The target was the virulence factor domain-containing protein from Kouleothrix.

Target sequence: MASYQIMYWADIPVQVRAKGAGGRAKALLPERFQEAVDLAAMSVGWIGSDEYTNAYHWGSEQERDGTAQEVVDAVVAEIEAQHPRVDWRATVNTIRAATETGG

Starting nanobody, numbered sequentially along the chain: QVKLEESGGGLVQAGGSLRLSCAASGRTFGIVLLGWFRQTPGKERELVAAISVSDDTPHYADSVKGRFTISRDNAKSTVYLQMNSLKPEDTAVYYCAALDLTLDALYWGPGTQVTVSS

This is the structural model for those sequences.
Amino acid sequence: MASYQIMYWADIPVQVRAKGAGGRAKALLPERFQEAVDLAAMSVGWIGSDEYTNAYHWGSEQERDGTAQEVVDAVVAEIEAQHPRVDWRATVNTIRAATETGG
Amino acid sequence: QVKLEESGGGLVQAGGSLRLSCAASGRTFGIVLLGWFRQTPGKERELVAAISVSDDTPHYADSVKGRFTISRDNAKSTVYLQMNSLKPEDTAVYYCAALDLTLDALYWGPGTQVTVSS
């Protein structure tokens, strides 16, 4: 049994960490996830700004059977399978809608 | 720092084609995305197309998909935008852009005017 969290930039996953049986583990998602973050950030004008950095956040803690490393590997594989492509345009639309409402 | 220079802009009739070029020189080793933005007066710059430096994967705005093609000659550090089936709505200043993740900065060329007459 291990607890894990997914780090997001806005709604795009970028990292998984876990703790429990076997200690601690973490892994970055494949490059296409960070590339999607960068495309979204370029599109909304956040490169080099506080908004870029502030968009990173850890999601809720969740539990899964296995060691920390086994859980990280399984969660990364599931996220990869769910995102053969990363829909960064949807992320941009969400950011723009929230910015207009908040402004 | 990276230096970007655009060329190929001009006046073209609707339905016509233009090819934009952007030469990248200077510090290029931190660049992860190269691409094109456009801007009309009174509006924010909008991403038109980008290409991944690592694997040449292209990305397009929905408004240009199927009409524009981004490509790269990485031996010469040049990125191209082939613009076909041009519409008056494509009229804008087109900027070449490079994302340098090492410097956490987006760099711009001086821009080139594209004007599509009806």

Nothing here was measured: every structure and outcome is a computed prediction.

The first trial made two substitutions in the binder's CDR3, L101V and L106R, and the variant was predicted to bind far less strongly than the starting design. Leu106 had rested against the target's Met42 and Ile47, while Leu101 had only grazed its Asp38. The variant could not be placed reliably, so its contacts were unknown. A charged arginine probably suited that hydrophobic surface poorly, though the two substitutions were not separated. The starting sequence remained the working design.

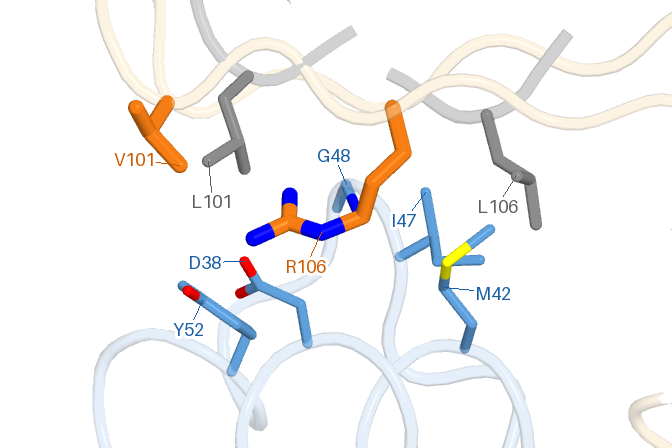
L101V and L106R near target Asp38, Met42 and Ile47, with old side chains in gray, new ones in orange and target residues in blue. Dashes in these pictures mark polar contacts in a single prediction; the text goes by what most predictions agree on, which may be fewer bonds.

With L99F in CDR3, the modelled complex appeared less stable than that of the working design. Phenylalanine lay against the same target residues as leucine had: Asp38, Met42 and Ile47. The binder even gained contacts, with Leu33 reaching target Asp38 and Asp104 forming hydrogen bonds to target Gly48. The contacts therefore did not explain the decline, although the rigid ring may have fitted less comfortably. Leu99 stayed.

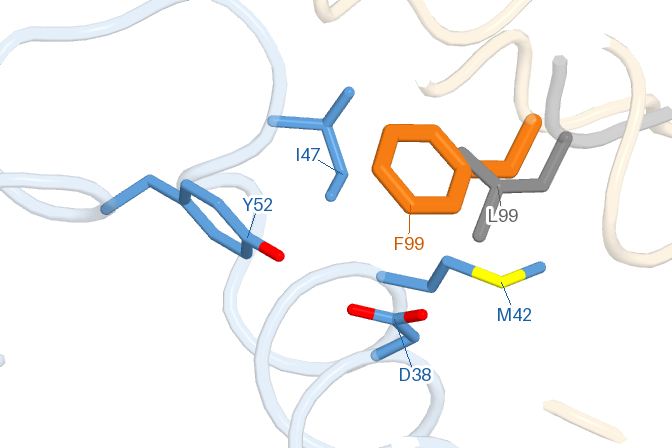
L99F beside target Asp38, Met42, Ile47 and Tyr52.

The S52Y form of the binder, altered in CDR2, was expected to grip the target far less tightly. Ser52 had made a hydrogen bond to Glu35 on a target helix, and with tyrosine no dependable binding arrangement emerged. Both side chains carry a hydroxyl, but tyrosine holds it much farther from the backbone, on a ring that probably did not fit. The serine was retained.

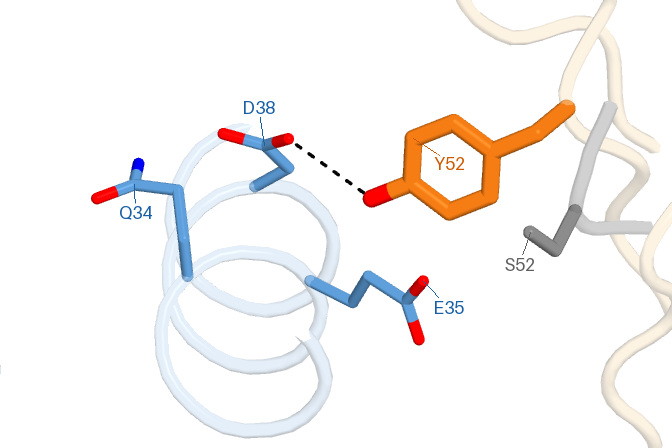
S52Y with target Gln34, Glu35 and Asp38.

In the variant combining T102P and A105R in CDR3, predicted recognition of the target improved over the working design. The contacts offered no explanation: position 102 had no consistent partner before or after, and both alanine and arginine at 105 merely brushed target Ile47. Proline restricts the backbone and may have steadied the loop, while arginine may have complemented the site's acidic residues from a distance. Neither could be credited alone, and both entered the working design.

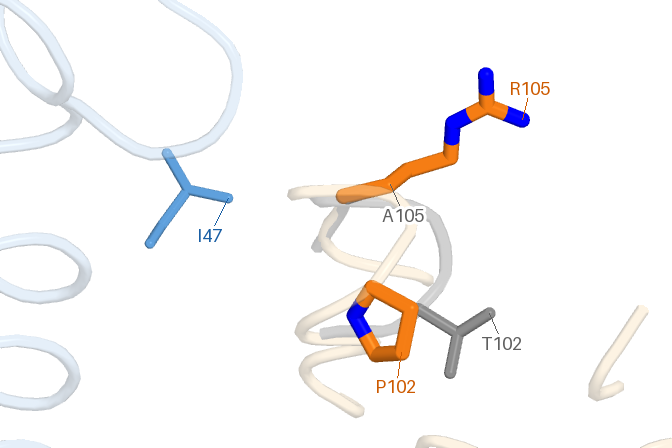
T102P and A105R, shown with target Ile47.

The next trial paired L33Y in CDR1 with L99Y in CDR3, and the model estimated that binding was greatly diminished. Leu33 had packed against target Glu35 and Leu39, and Leu99 against target Asp38, Met42 and Ile47. With two tyrosines, the binder's position became uncertain. Larger, more polar rings plausibly disrupted the close fit of the leucines, and the pair was discarded.

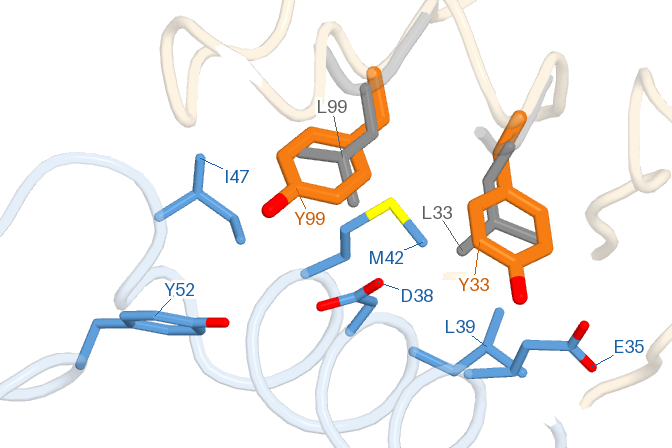
L33Y and L99Y among target Glu35, Asp38, Leu39, Met42 and Ile47.

Following L99F and L106G in CDR3, the target was predicted to be bound far worse than by the working design. The two leucines had shared target Met42 and Ile47, with Leu99 also meeting Asp38, and the variant found no convincing placement. L99F alone had cost less in an earlier background, which suggested that glycine added to the damage by removing a hydrophobic side chain and loosening the loop. Both leucines were kept.

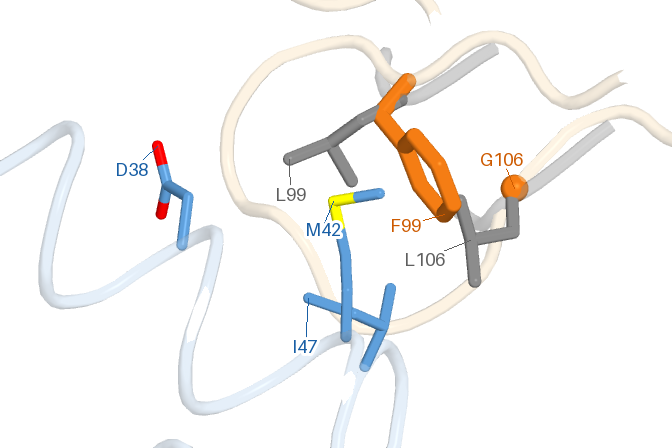
L99F and L106G, with the variant laid onto the earlier design's pose beside target Asp38, Met42 and Ile47.

The L103R variant, another change in CDR3, seemed in the prediction to bind more strongly than the working design. Leu103 had made no lasting contact with the target. Arginine lay against target Gln34 and Asp38 and formed a salt bridge with the latter. Its length and positive charge apparently let an idle position reach an acidic part of the helix. L103R was carried forward.

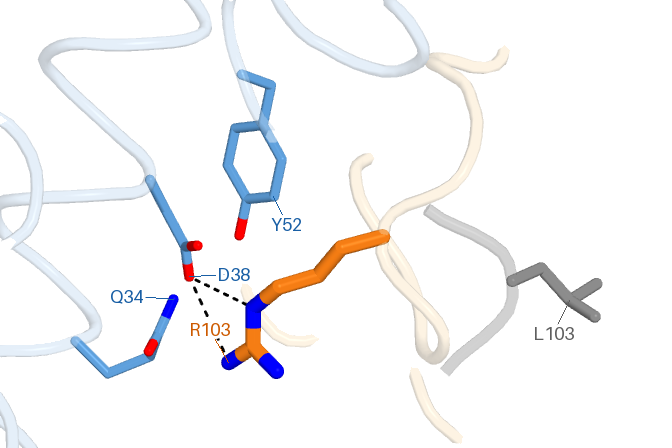
L103R near target Gln34, Asp38 and Tyr52, with the old binder laid onto the new pose.

Carrying L33N in the binder's CDR1, the computed complex appeared far less stable. In the working design, Leu33 sat against target Glu35, Asp38 and Leu39, whereas the asparagine variant could not be positioned with confidence. Asparagine is close to leucine in size but polar, so this single substitution suggested that the site needed a nonpolar surface even between acidic neighbours. It was not adopted.

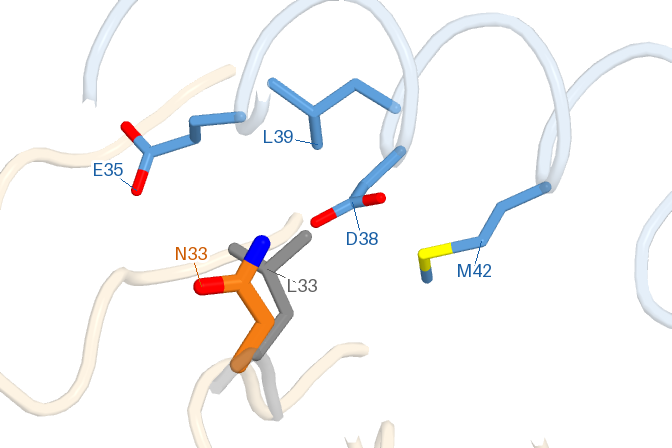
L33N, with the variant laid onto the earlier design's pose near target Glu35, Asp38, Leu39 and Met42.

The S54M form, changed in CDR2, was predicted to hold the target much less tightly. Ser54 had formed a hydrogen bond with target Glu31, which methionine only skimmed, and the binder's Leu33 also lost its packing against target Asp38. The likely problem was a bulky nonpolar group replacing a hydrogen-bond donor beside a carboxylate. The working design kept Ser54.

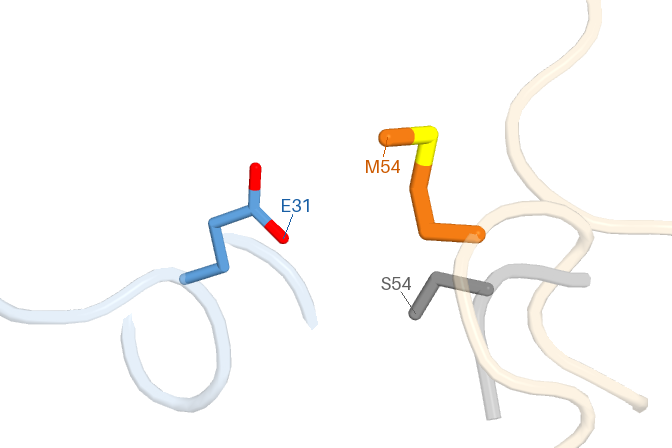
S54M next to target Glu31.

In the variant with H59N in CDR2 and R105M in CDR3, modelled recognition was far poorer than in the working design. His59 had both hydrogen-bonded to target Glu35 and leaned on target Leu39, while Arg105 had scarcely met target Ile47. No trustworthy arrangement was found for the variant. The shorter asparagine may have failed to fill histidine's two roles, but the charge lost at 105 could also have mattered. Neither substitution was kept.

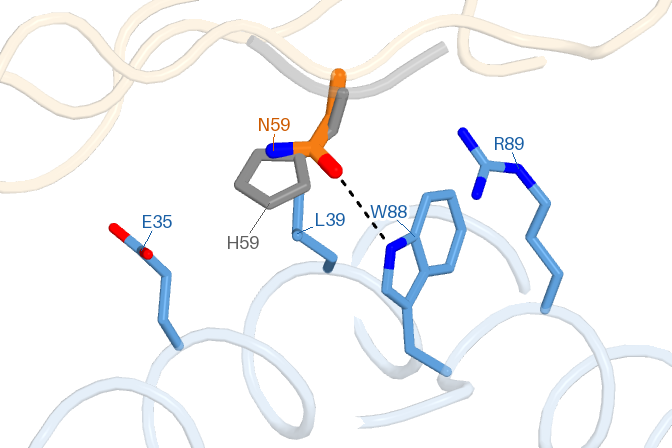
H59N with target Glu35, Leu39, Trp88 and Arg89.

For L101R and D104Q, made together in CDR3, the model estimated a boost in binding. Leu101 had lacked a steady partner in the working design, but Arg101 formed salt bridges with target Glu31 and Asp38 and lay along Gln34. Asp104 had only grazed target Ile47 and Gly48. Gln104 made a backbone-to-backbone hydrogen bond with that glycine, and it both hydrogen-bonded to and packed against target Tyr52.

In exchange, the binder's Ser54 lost its hydrogen bond to target Glu31, and Arg103 stopped packing against target Gln34 and Asp38. The new interactions apparently outweighed these losses, though each substitution's share was unknown. Both joined the working design.

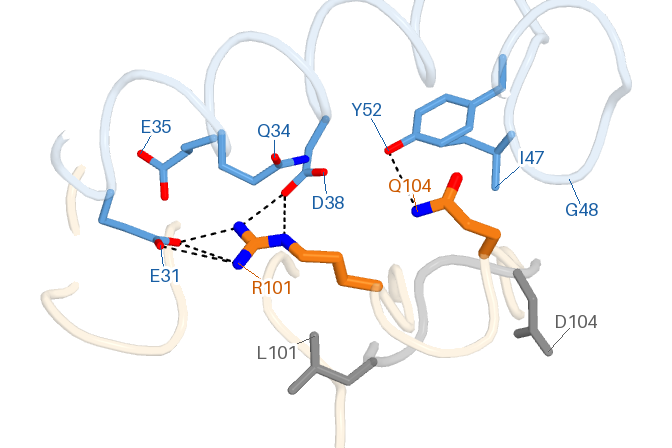
L101R and D104Q among target Glu31, Gln34, Asp38, Gly48 and Tyr52.

The variant bearing V32G and L33Y in CDR1 was computed to bind far less strongly than the working design. Glycine gave up the faint contact of Val32 with target Asp38. Leu33 had covered target Glu35, Asp38 and Leu39, whereas tyrosine covered Asp38, Leu39 and Met42, and the binder's His59 lost its hydrogen bond to target Glu35. The ring may have disturbed the fit around that glutamate, or glycine may have slackened the loop. The pair was dropped.

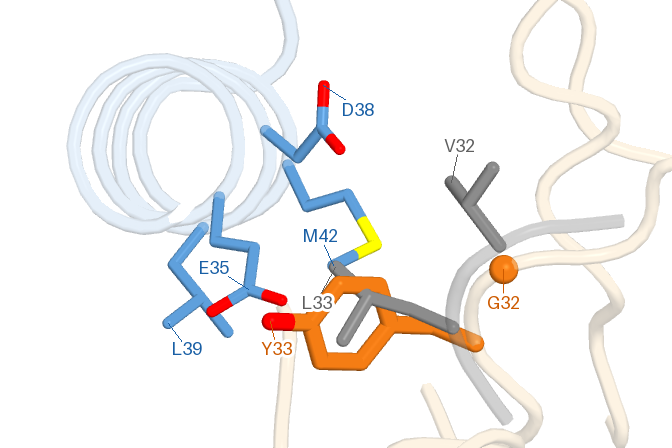
V32G and L33Y beside target Glu35, Asp38, Leu39 and Met42.

With T57N in CDR2, the predicted complex appeared about as stable as that of the working design. Threonine and asparagine alike made only glancing contact with target Glu35. The binder's Asp55 came near the same glutamate, bringing two negative charges together without an evident net cost. Position 57 seemed peripheral enough to accept either small polar residue, and the working design was unchanged.

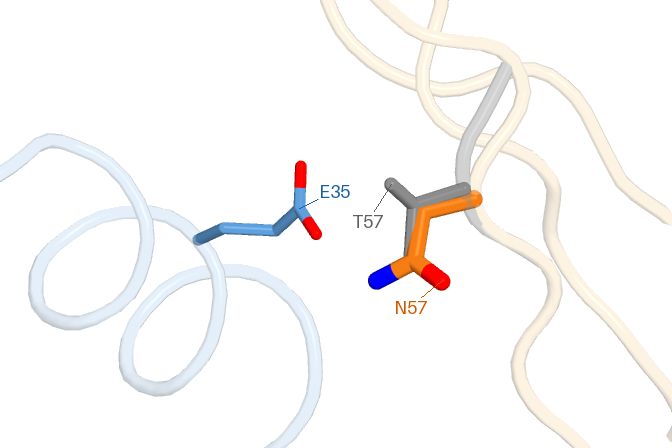
T57N near target Glu35.

The form combining L33S in CDR1 with S52G in CDR2 was expected to grip the target far less tightly. The packing of Leu33 against target Glu35, Asp38 and Leu39 gave way to a light touch on Met42. Gly52 stayed near target Glu35 but had no hydroxyl to offer it, and the binder's His59 lost its hydrogen bond there too, while Asp55 drew close with a like charge. Trimming both side chains probably left that glutamate poorly accommodated. The substitutions were set aside.

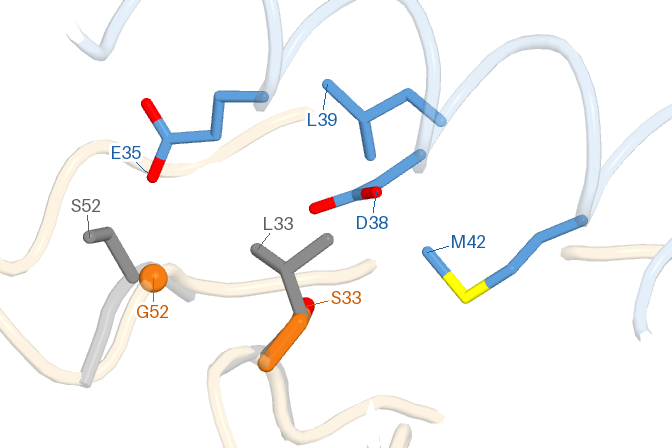
L33S and S52G with target Glu35, Asp38, Leu39 and Met42.

When A50P in CDR2 was combined with L106W in CDR3, estimated binding fell sharply. Pro50 pressed against target Leu39, which alanine had hardly reached. Trp106 kept the leucine's contacts with target Met42 and Ile47, and the binder's Trp108 also met that methionine. However, the binder's Leu99 lost both of those hydrophobic partners, and its Asp62 lost a salt bridge to target Arg89. Tryptophan may have crowded out Leu99, or proline may have distorted the backbone. Neither was carried forward.

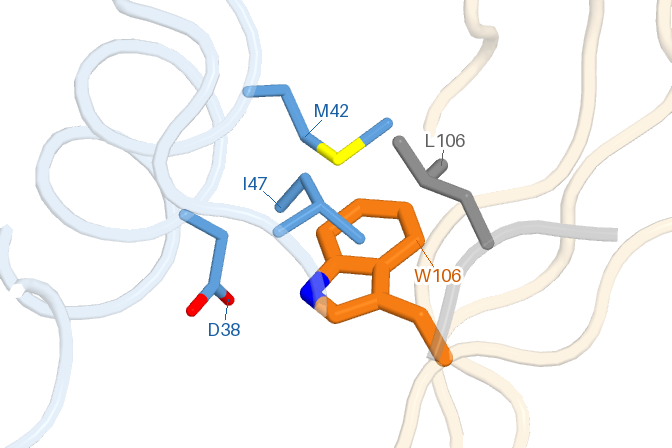
L106W beside target Asp38, Met42 and Ile47.

Following S52L in CDR2 and L99T in CDR3, the target was predicted to be bound worse than by the working design. Leu52 packed against target Glu35 in place of serine's hydrogen bond, and Thr99 kept target Ile47 but no longer reached Asp38 or Met42. Elsewhere in the binder, Ser54 gained a hydrogen bond to target Glu35, while His59 lost its own and gained packing against target Trp88. Leu33 also stopped packing against that glutamate, and the salt bridge from Asp62 to target Arg89 disappeared. The rearranged contacts seemingly compensated only in part, so the working design stood.

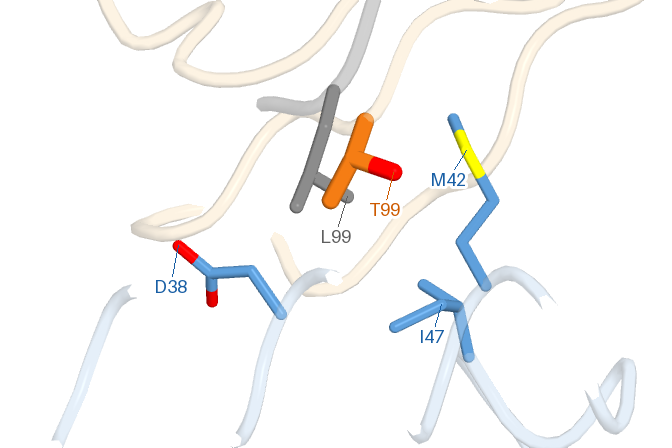
L99T near target Asp38, Met42 and Ile47.

The best design overall carried L101R, T102P, L103R, D104Q and A105R, all in CDR3. It was predicted to bind far better than the starting nanobody, and its interface was modelled with confidence.

Final sequence: QVKLEESGGGLVQAGGSLRLSCAASGRTFGIVLLGWFRQTPGKERELVAAISVSDDTPHYADSVKGRFTISRDNAKSTVYLQMNSLKPEDTAVYYCAALDRPRQRLYWGPGTQVTVSS

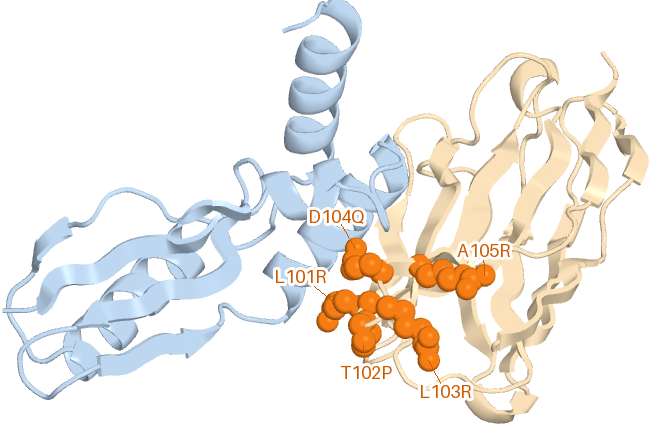
The whole final complex, with the target in pale blue, the binder in pale orange and side chains that differ from the start as orange spheres.

The predictions favored a binder with leucines at the centre of its interface: Leu33 against target Glu35, Asp38 and Leu39, and Leu99 and Leu106 over target Met42 and Ile47. Beside them, they favored a small hydrogen-bond donor, Ser52, for target Glu35, together with His59, which both bonded to that glutamate and covered target Leu39. The binder's framework also took part, though these positions were never varied: Phe37 met target Met42, Leu47 met target Trp88, and Asp62 and the backbone of Tyr60 engaged target Arg89.

The predicted gains came from CDR3 positions that had made little or no contact. There the favored designs had long, positive side chains at 101 and 103, toward the target's acidic Glu31 and Asp38, and a neutral amide at 104, toward its Gly48 and Tyr52. Pro102 and Arg105 helped as a pair, for reasons the contacts did not reveal. The predictions argued against polar asparagine at 33, aromatic rings at 52 or 99, and methionine in place of Ser54. Every tested variant that replaced Leu33, Ser52, His59, Leu99 or Leu106 was computed to bind less well, even when it added contacts, although His59 and Leu106 were changed only alongside other substitutions.